# Interface mutations in a minibinder designed against ribosomal protein bS6

The target is small ribosomal subunit protein bS6 from Chlamydiota.

Target sequence: MKKDTNQLYEGMYILNATLSEEARNKALDRISAGIMERGGEVHKVHDQGRKKLSYEIRGSREGYYYLLYFSATKSKLAELWKEYHLNEDLLRFMTLQAETVKETIEFKKLPE

Starting binder sequence: GREEAEKLMEALKNMTVKEAMEYLKNKNPKAFKDEEFSGDVYLMVRLVKMGATADDKEKILKFLEYILKNQ

Folding the sequences together gives this model.
């Protein structure tokens, strides 16, 4: 069953570490624009920084990790995923349904 | 110990986030009564699933060791 109702998602994205800051911002803008062009909305972007990867992806062992909170319909999300698979700047992505927009993303309680 | 935590980290890669959270909660339900701990585990599981663990590997393993401890 496909619906026009927007749902909230958290999207995790790893961008290629070889991108300059300008190219990285353009790649992130392209991701945001893709959402908005399909009637969605980007609510929050968390820059989680440059991270070392546990395995190589397309020749890279590092990437820039972003977490986006955005709204989209389920059918438009499937269209976004197809676009992401063709995006050479985007090393990896994962999308989860969310209930709230998180304003902070950090570990709060570490076992000792 | 540490060897079991490393094996668990690899196993989590083959689960969905939902499956991983349920599996870990079932391993140590008492620990998951703490909402902040549960939230940190969710963040950890997302990092594991994204393959972005190298900078946080020791932290992740400590979470897993804690979950496996004293069931």

All structures and binding effects described here are computational predictions, not experimental measurements.

## Trial 1. Position 43

The first mutation puts tryptophan in place of Leu43, a residue in binder helix 4 that lies against target Ile105, Glu106 and Phe107. Predicted binding is much weaker, and the starting sequence remains the working design. The mutant cannot be placed reliably on the target, which suggests that the indole ring is too bulky for the space leucine occupies.

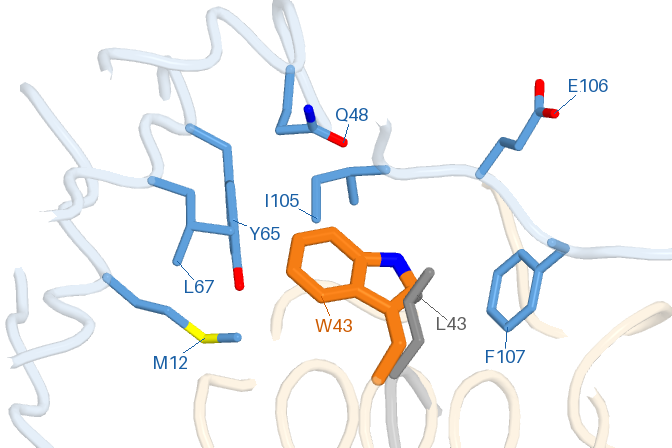
Tryptophan (orange) in place of binder Leu43 (gray), with target residues including Ile105, Glu106 and Phe107 in blue. Only one of the repeated predictions is pictured each time, with dashes for its possible hydrogen bonds; only those that persist from model to model count as bonds in the text.

## Trial 2. Positions 40 and 42

Binder helix 4 receives alanine in place of Asp40 and tryptophan in place of Tyr42. Asp40 touches target Phe107, Lys108 and Lys109 and hydrogen-bonds to the backbone of these lysines. Tyr42 hydrogen-bonds to target Glu10 and touches Leu96.

The pair is predicted to be roughly neutral and is not kept. Ala40 retains only target Phe107, while Trp42 meets target Glu10, Leu67, Lys102 and Ile105. New nonpolar contact may offset the lost hydrogen bonds, but the effects cannot be separated.

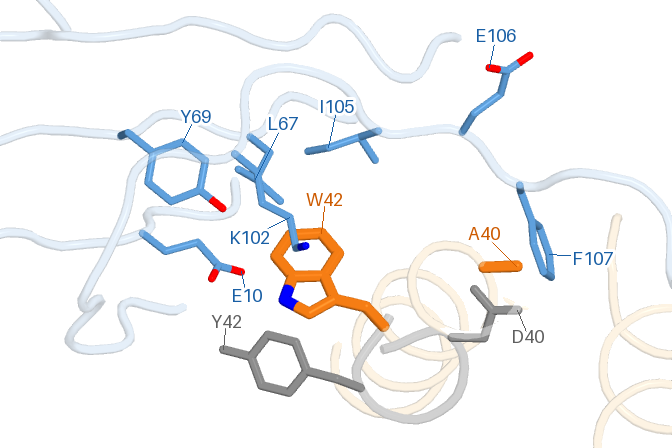
Alanine in place of binder Asp40 and tryptophan in place of Tyr42, with target Glu10, Leu67, Lys102, Ile105 and Phe107.

## Trial 3. Position 63

Tyrosine is tried in place of Phe63, whose ring extends from binder helix 5 to target loop residues Phe107, Lys109, Leu110 and Pro111. Predicted binding is improved, and the mutation enters the working design. Tyr63 keeps these contacts and adds a hydrogen bond to the backbone of target Lys109. The hydroxyl probably supplies a polar anchor without disturbing the fit of the ring.

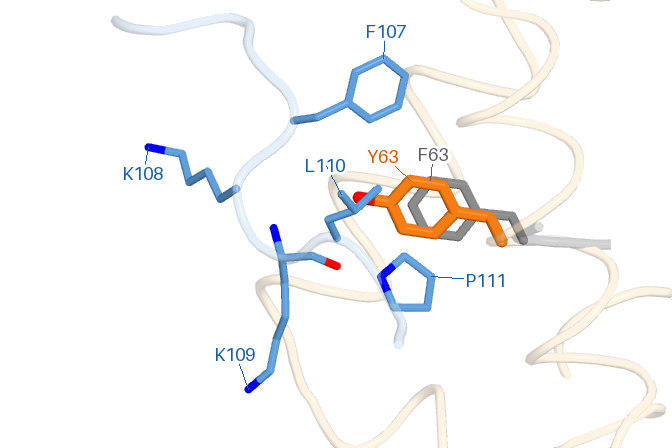
Tyrosine in place of binder Phe63, with target residues Phe107 through Pro111.

## Trial 4. Position 54

This trial puts glutamate in place of Ala54, a binder loop residue resting against target Lys52. The mutation is computed to be favorable and is carried forward. Glu54 touches target Lys52 and Ser54, and its backbone hydrogen-bonds to that of Lys52. Alanine makes the same bond in the starting design, so the added contact, or a negative charge near the lysine, is a likelier explanation.

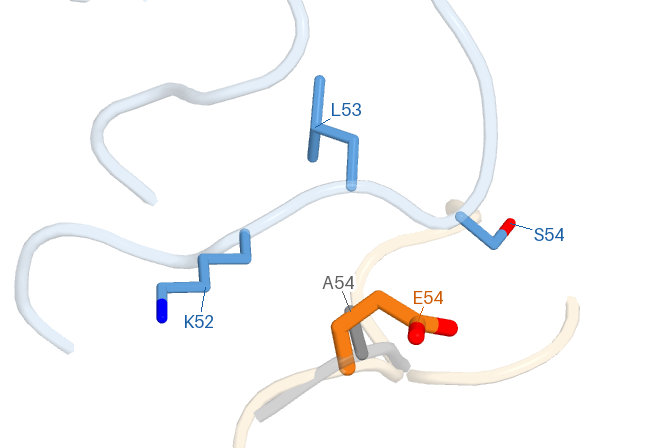
Glutamate in place of binder Ala54, with target Lys52, Leu53 and Ser54.

## Trial 5. Position 59

Glutamate is introduced in place of Lys59, which lies in binder helix 5 alongside target Phe107 and Leu110. By the model, this variant is far less likely to bind, and Lys59 stays. No dependable complex is predicted. The long aliphatic stem of lysine may suit these hydrophobic neighbors, whereas glutamate would bring a carboxylate close to them.

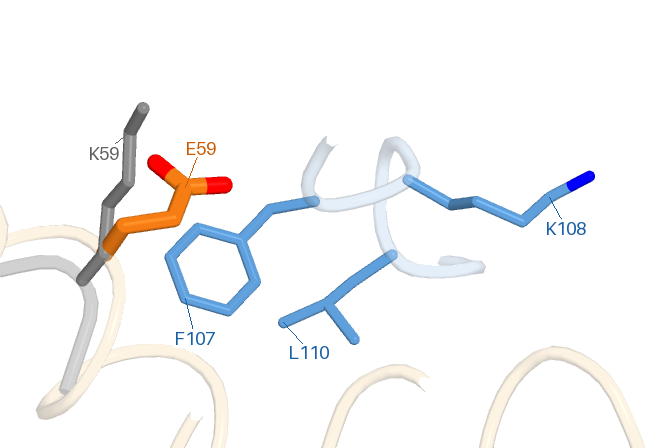
Glutamate in place of binder Lys59, with target Phe107, Lys108 and Leu110.

## Trial 6. Position 40

The binder receives serine in place of Asp40, which touches target Phe107 and Lys108 and hydrogen-bonds to the backbone of Lys108 and Lys109. Predicted binding is sharply reduced, so the working design is unchanged.

Ser40 keeps the contact with target Phe107 and the bond to Lys108, but both it and binder Tyr63 lose their bonds to target Lys109. Contacts around target Leu110 and Pro111 also shift, suggesting that the loop settles differently. A shorter side chain cannot be the whole explanation, since alanine is tolerated in trial 2, albeit in a binder with Trp42 and Phe63.

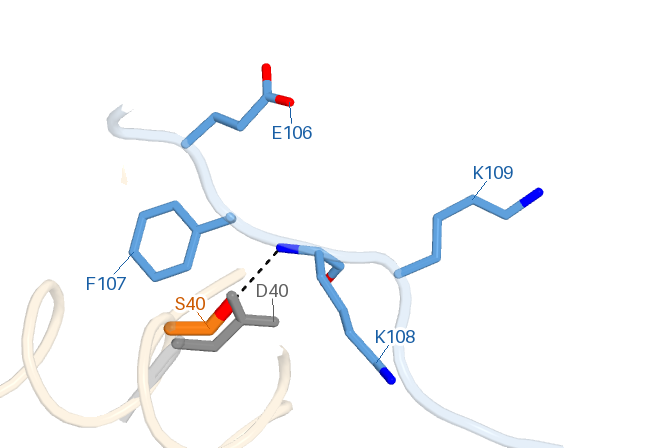
Serine in place of binder Asp40, with target residues Glu106 through Lys109.

## Trial 7. Position 63

Here glutamate stands in place of binder Tyr63, which contacts target Phe107, Leu110 and Pro111 and bonds to the Lys109 backbone. The mutation is predicted to be strongly deleterious and is discarded. The model finds no convincing bound arrangement. Because phenylalanine and tyrosine both fit here, the likely cause is the exchange of an aromatic ring for a charge against a largely nonpolar surface.

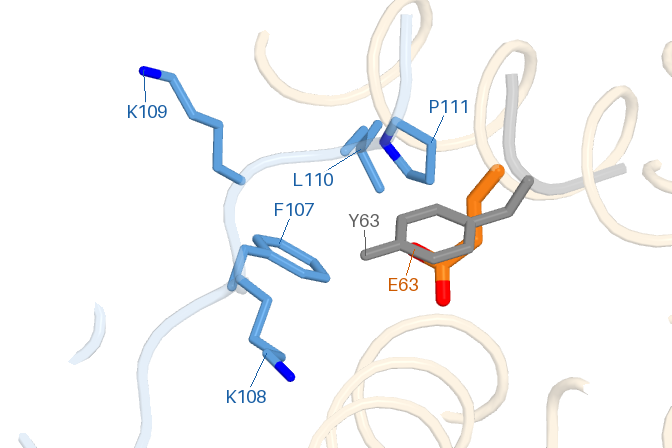
Glutamate in place of binder Tyr63, with target residues Phe107 through Pro111.

## Trial 8. Position 56

Tyrosine is tested in place of Asp56, a binder loop residue that forms a salt bridge with target Lys51 and touches Phe107. Predicted binding is much weaker, and Asp56 is retained. Tyr56 touches both target residues and hydrogen-bonds to Lys51, but the salt bridge is gone. A bulky, neutral side chain appears to be a poor substitute for the charge pair.

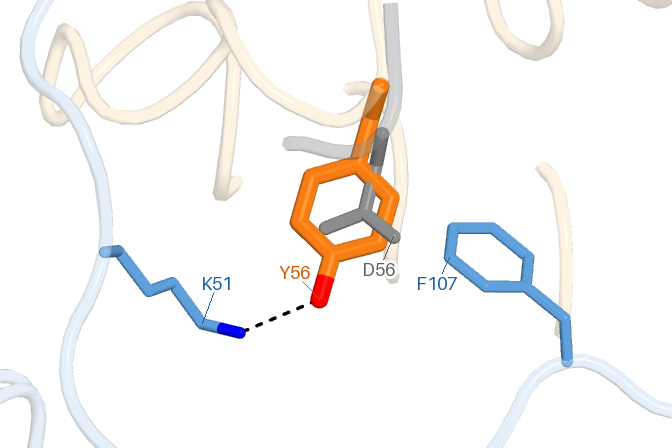
Tyrosine in place of binder Asp56, with target Lys51 and Phe107.

## Trial 9. Positions 46 and 62

This trial combines tyrosine in place of Arg46, in binder helix 4, with methionine in place of Lys62, in helix 5. Arg46 forms a salt bridge with target Glu10 and lies across Met12 and Leu96, while Lys62 only grazes target Pro111.

The combination is computed to be highly unfavorable, and neither mutation is kept. The binder's placement is too uncertain to assign contacts. Loss of the salt bridge may contribute, although neither mutation is tested alone.

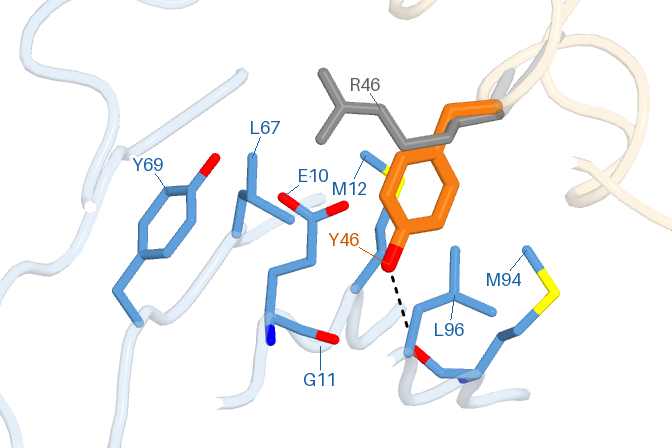
Tyrosine in place of binder Arg46, with target Glu10, Met12, Met94 and Leu96.

## Trial 10. Position 49

Glutamine goes in place of Lys49 in binder helix 4. The lysine touches target Met94 and hydrogen-bonds through its own backbone to target Arg92. Predicted binding is reduced, and the working design keeps lysine. Gln49 makes the same contacts, so they do not explain the result.

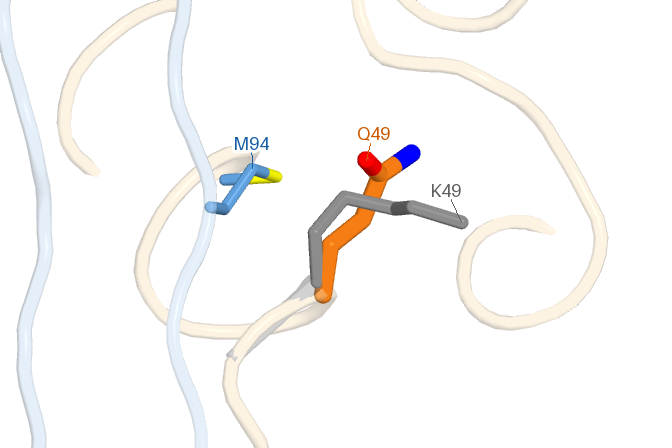
Glutamine in place of binder Lys49, with target Met94.

## Trial 11. Positions 40 and 46

The binder takes serine in place of Asp40 together with lysine in place of Arg46. The aspartate bonds to the backbone of target Lys108 and Lys109, and the arginine pairs with target Glu10 while touching Met12 and Leu96. The variant is less likely to bind, by the model, and is set aside.

Lys46 preserves the arginine's contacts, including the salt bridge, while the changes around Ser40 repeat those of trial 6. Serine alone gives a larger predicted loss in the same working design, so it is the probable cause, and lysine may even soften its effect.

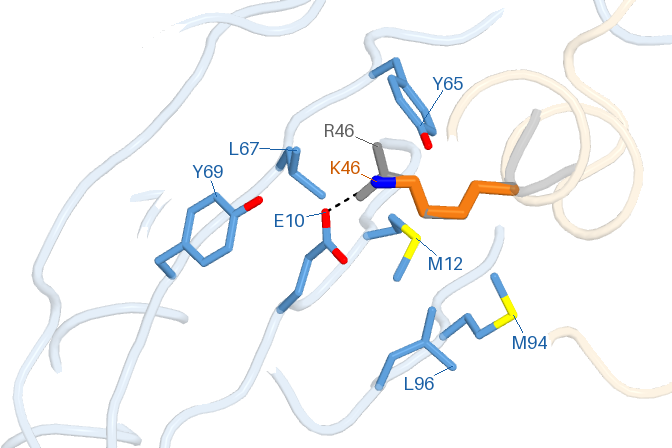
Lysine in place of binder Arg46, with target Glu10, Met12 and Leu96.

## Trial 12. Positions 44 and 53

Alanine in place of Met44 is paired with phenylalanine in place of Thr53. Met44, in binder helix 4, contacts target Phe107, and Thr53, in the following loop, lightly brushes target Lys52 and Ser54.

Predicted binding is stronger, and both mutations join the working design. Ala44 still reaches target Phe107 and Phe53 rests against target Ser54, although binder Glu54 loses its backbone bond to target Lys52. Less crowding around Phe107 or fuller contact with Ser54 could be responsible, but neither mutation can be credited alone.

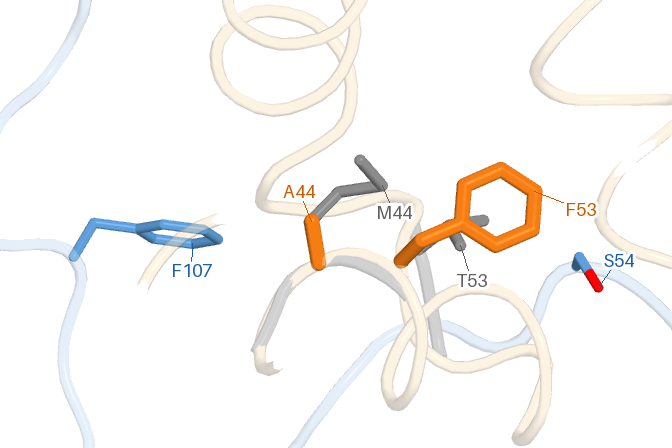
Phenylalanine in place of binder Thr53 and alanine in place of Met44, with target Ser54 and Phe107.

## Trial 13. Position 47

Alanine is tried in place of Leu47, which projects from binder helix 4 onto target Tyr65 and Phe107. The mutation is predicted to be severely deleterious and is not adopted. Ala47 makes no persistent contact with the target. In addition, binder Leu43 loses target Ile105, and binder Asp56 loses its salt bridge with target Lys51. Leucine probably fills a hydrophobic space by the aromatic rings and steadies the neighboring contacts.

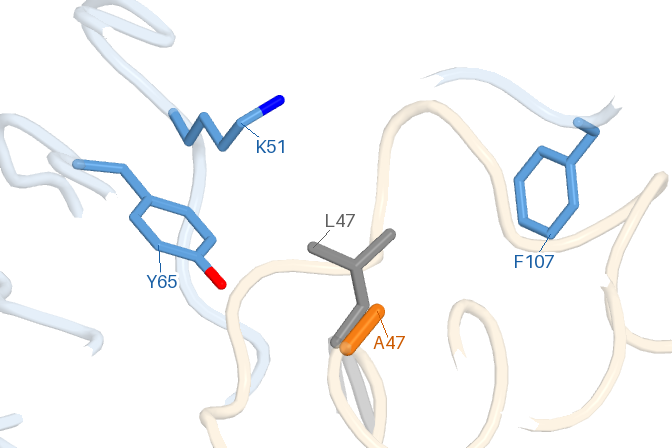
Alanine in place of binder Leu47, with target Lys51, Tyr65 and Phe107.

## Trial 14. Position 53

The binder loop receives valine in place of Phe53, which lies against target Ser54. Predicted binding is essentially unchanged, and Phe53 stays. Val53 only skims target Lys52 and Ser54, while binder Glu54 gains a hydrogen bond to that serine. Either the ring contributes little or the new bond compensates for its removal.

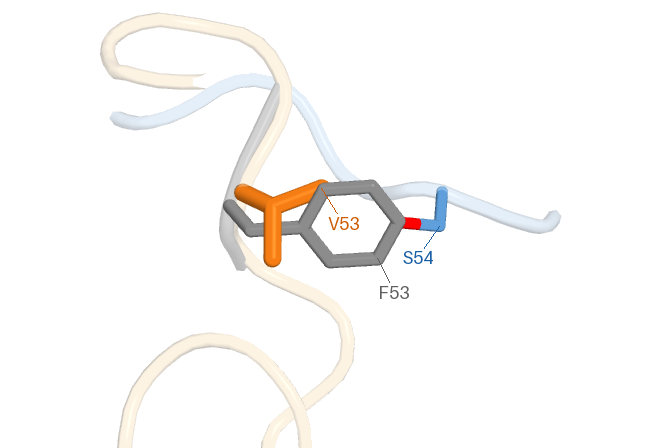
Valine in place of binder Phe53, with target Ser54.

## Trial 15. Positions 40 and 59

This variant has asparagine in place of Asp40 and isoleucine in place of Lys59. Binder Asp40 bonds to the backbone of target Lys108 and Lys109, and binder Lys59 touches target Phe107 and Leu110. Together the mutations are computed to be unfavorable, and both are dropped.

Asn40 keeps the bond to target Lys108 but not to Lys109, and Ile59 reaches only target Phe107, which binder Tyr63 no longer touches. A poorer fit to the target loop is plausible despite new contacts nearby, and either mutation could cause it.

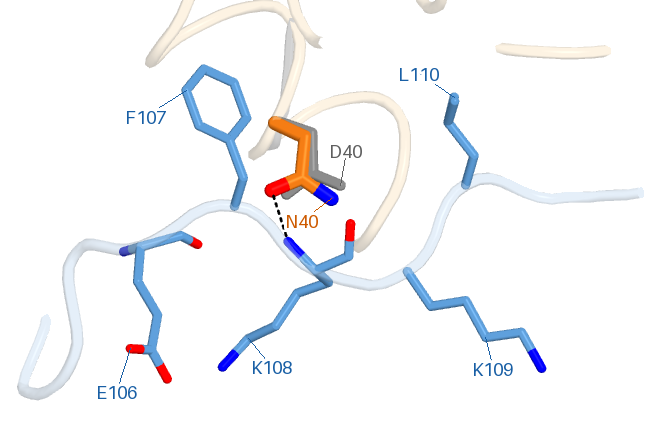
Asparagine in place of binder Asp40, with target residues Glu106 through Leu110.

## Trial 16. Position 60

Phenylalanine is introduced in place of Ile60, a residue of binder helix 5 in marginal contact with target Phe107. Predicted binding is greatly reduced, and Ile60 is retained. Phe60 has no lasting target contact, and binder Ala52 loses contact with target Lys51. These small changes do not account for so large an effect, though the ring might disturb the binder's own packing.

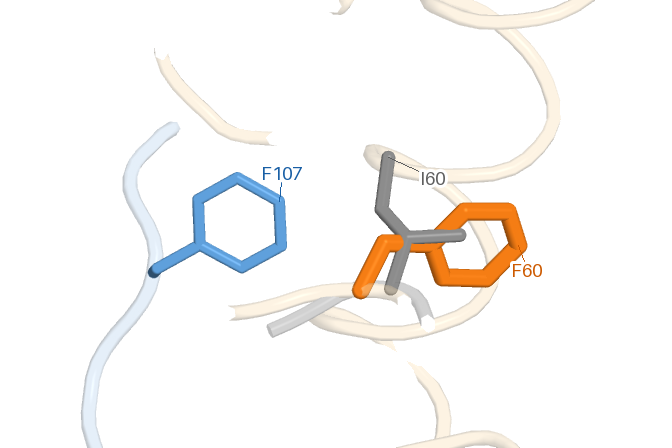
Phenylalanine in place of binder Ile60, with target Phe107.

## Trial 17. Position 46

Leucine is tested in place of binder Arg46, which now touches target Met12, Met94 and Leu96 as well as pairing with Glu10. Predicted binding is weaker, so arginine stays. Leu46 contacts only target Met12, and binder Tyr42 loses target Leu96. Together with the lysine and tyrosine variants, this suggests that the position needs both length and positive charge.

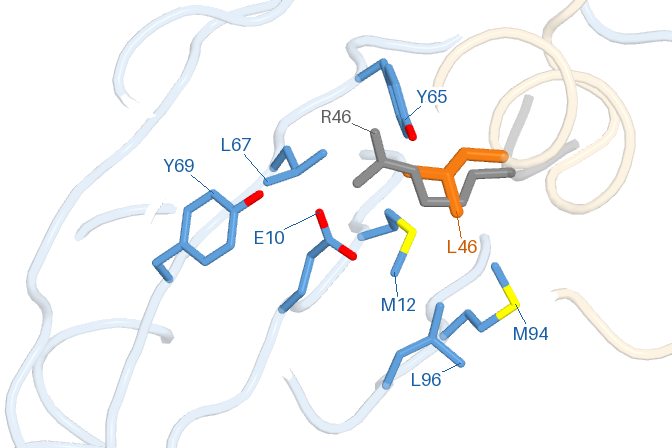
Leucine in place of binder Arg46, with target Glu10, Met12, Met94 and Leu96.

## Final design

The best design overall is the working design from trial 12. It carries alanine in place of Met44, phenylalanine in place of Thr53, glutamate in place of Ala54 and tyrosine in place of Phe63. Its predicted binding is much stronger than that of the starting design, and its interface is modelled with confidence.

Final binder sequence: GREEAEKLMEALKNMTVKEAMEYLKNKNPKAFKDEEFSGDVYLAVRLVKMGAFEDDKEKILKYLEYILKNQ

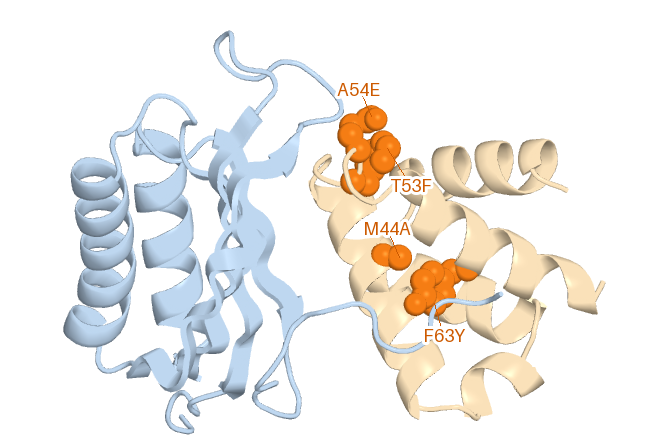
The final complex, with the target in pale blue, the binder in pale orange and side chains that differ from the start as orange spheres.

## What the target wants from a binder

The predictions favor a binder that surrounds target Phe107 with well-fitted nonpolar groups and hydrogen-bonds to the adjacent loop backbone. Leucines at binder positions 43 and 47 and the stem of Lys59 supply the nonpolar surface, and alanine suffices at 44. Tyrosine is preferred at binder position 63 and aspartate at 40, both reaching the backbone of target Lys109.

On the target's strands, the predictions favor a long, positive side chain at binder position 46, pairing with target Glu10 while covering Met12 and Leu96, and lysine over glutamine at binder position 49. Binder Met50 sits among target Met12, Ile14, Tyr65 and Met94, though it is never varied. Near target Lys51 and Lys52, acidic residues are preferred at binder positions 56 and 54, while position 53 accepts phenylalanine or valine.

The binder changes to avoid, by these predictions, are large rings at positions 43, 56 and 60, glutamate at 59 or 63, alanine at 47, serine at 40 and loss of the positive charge at 46.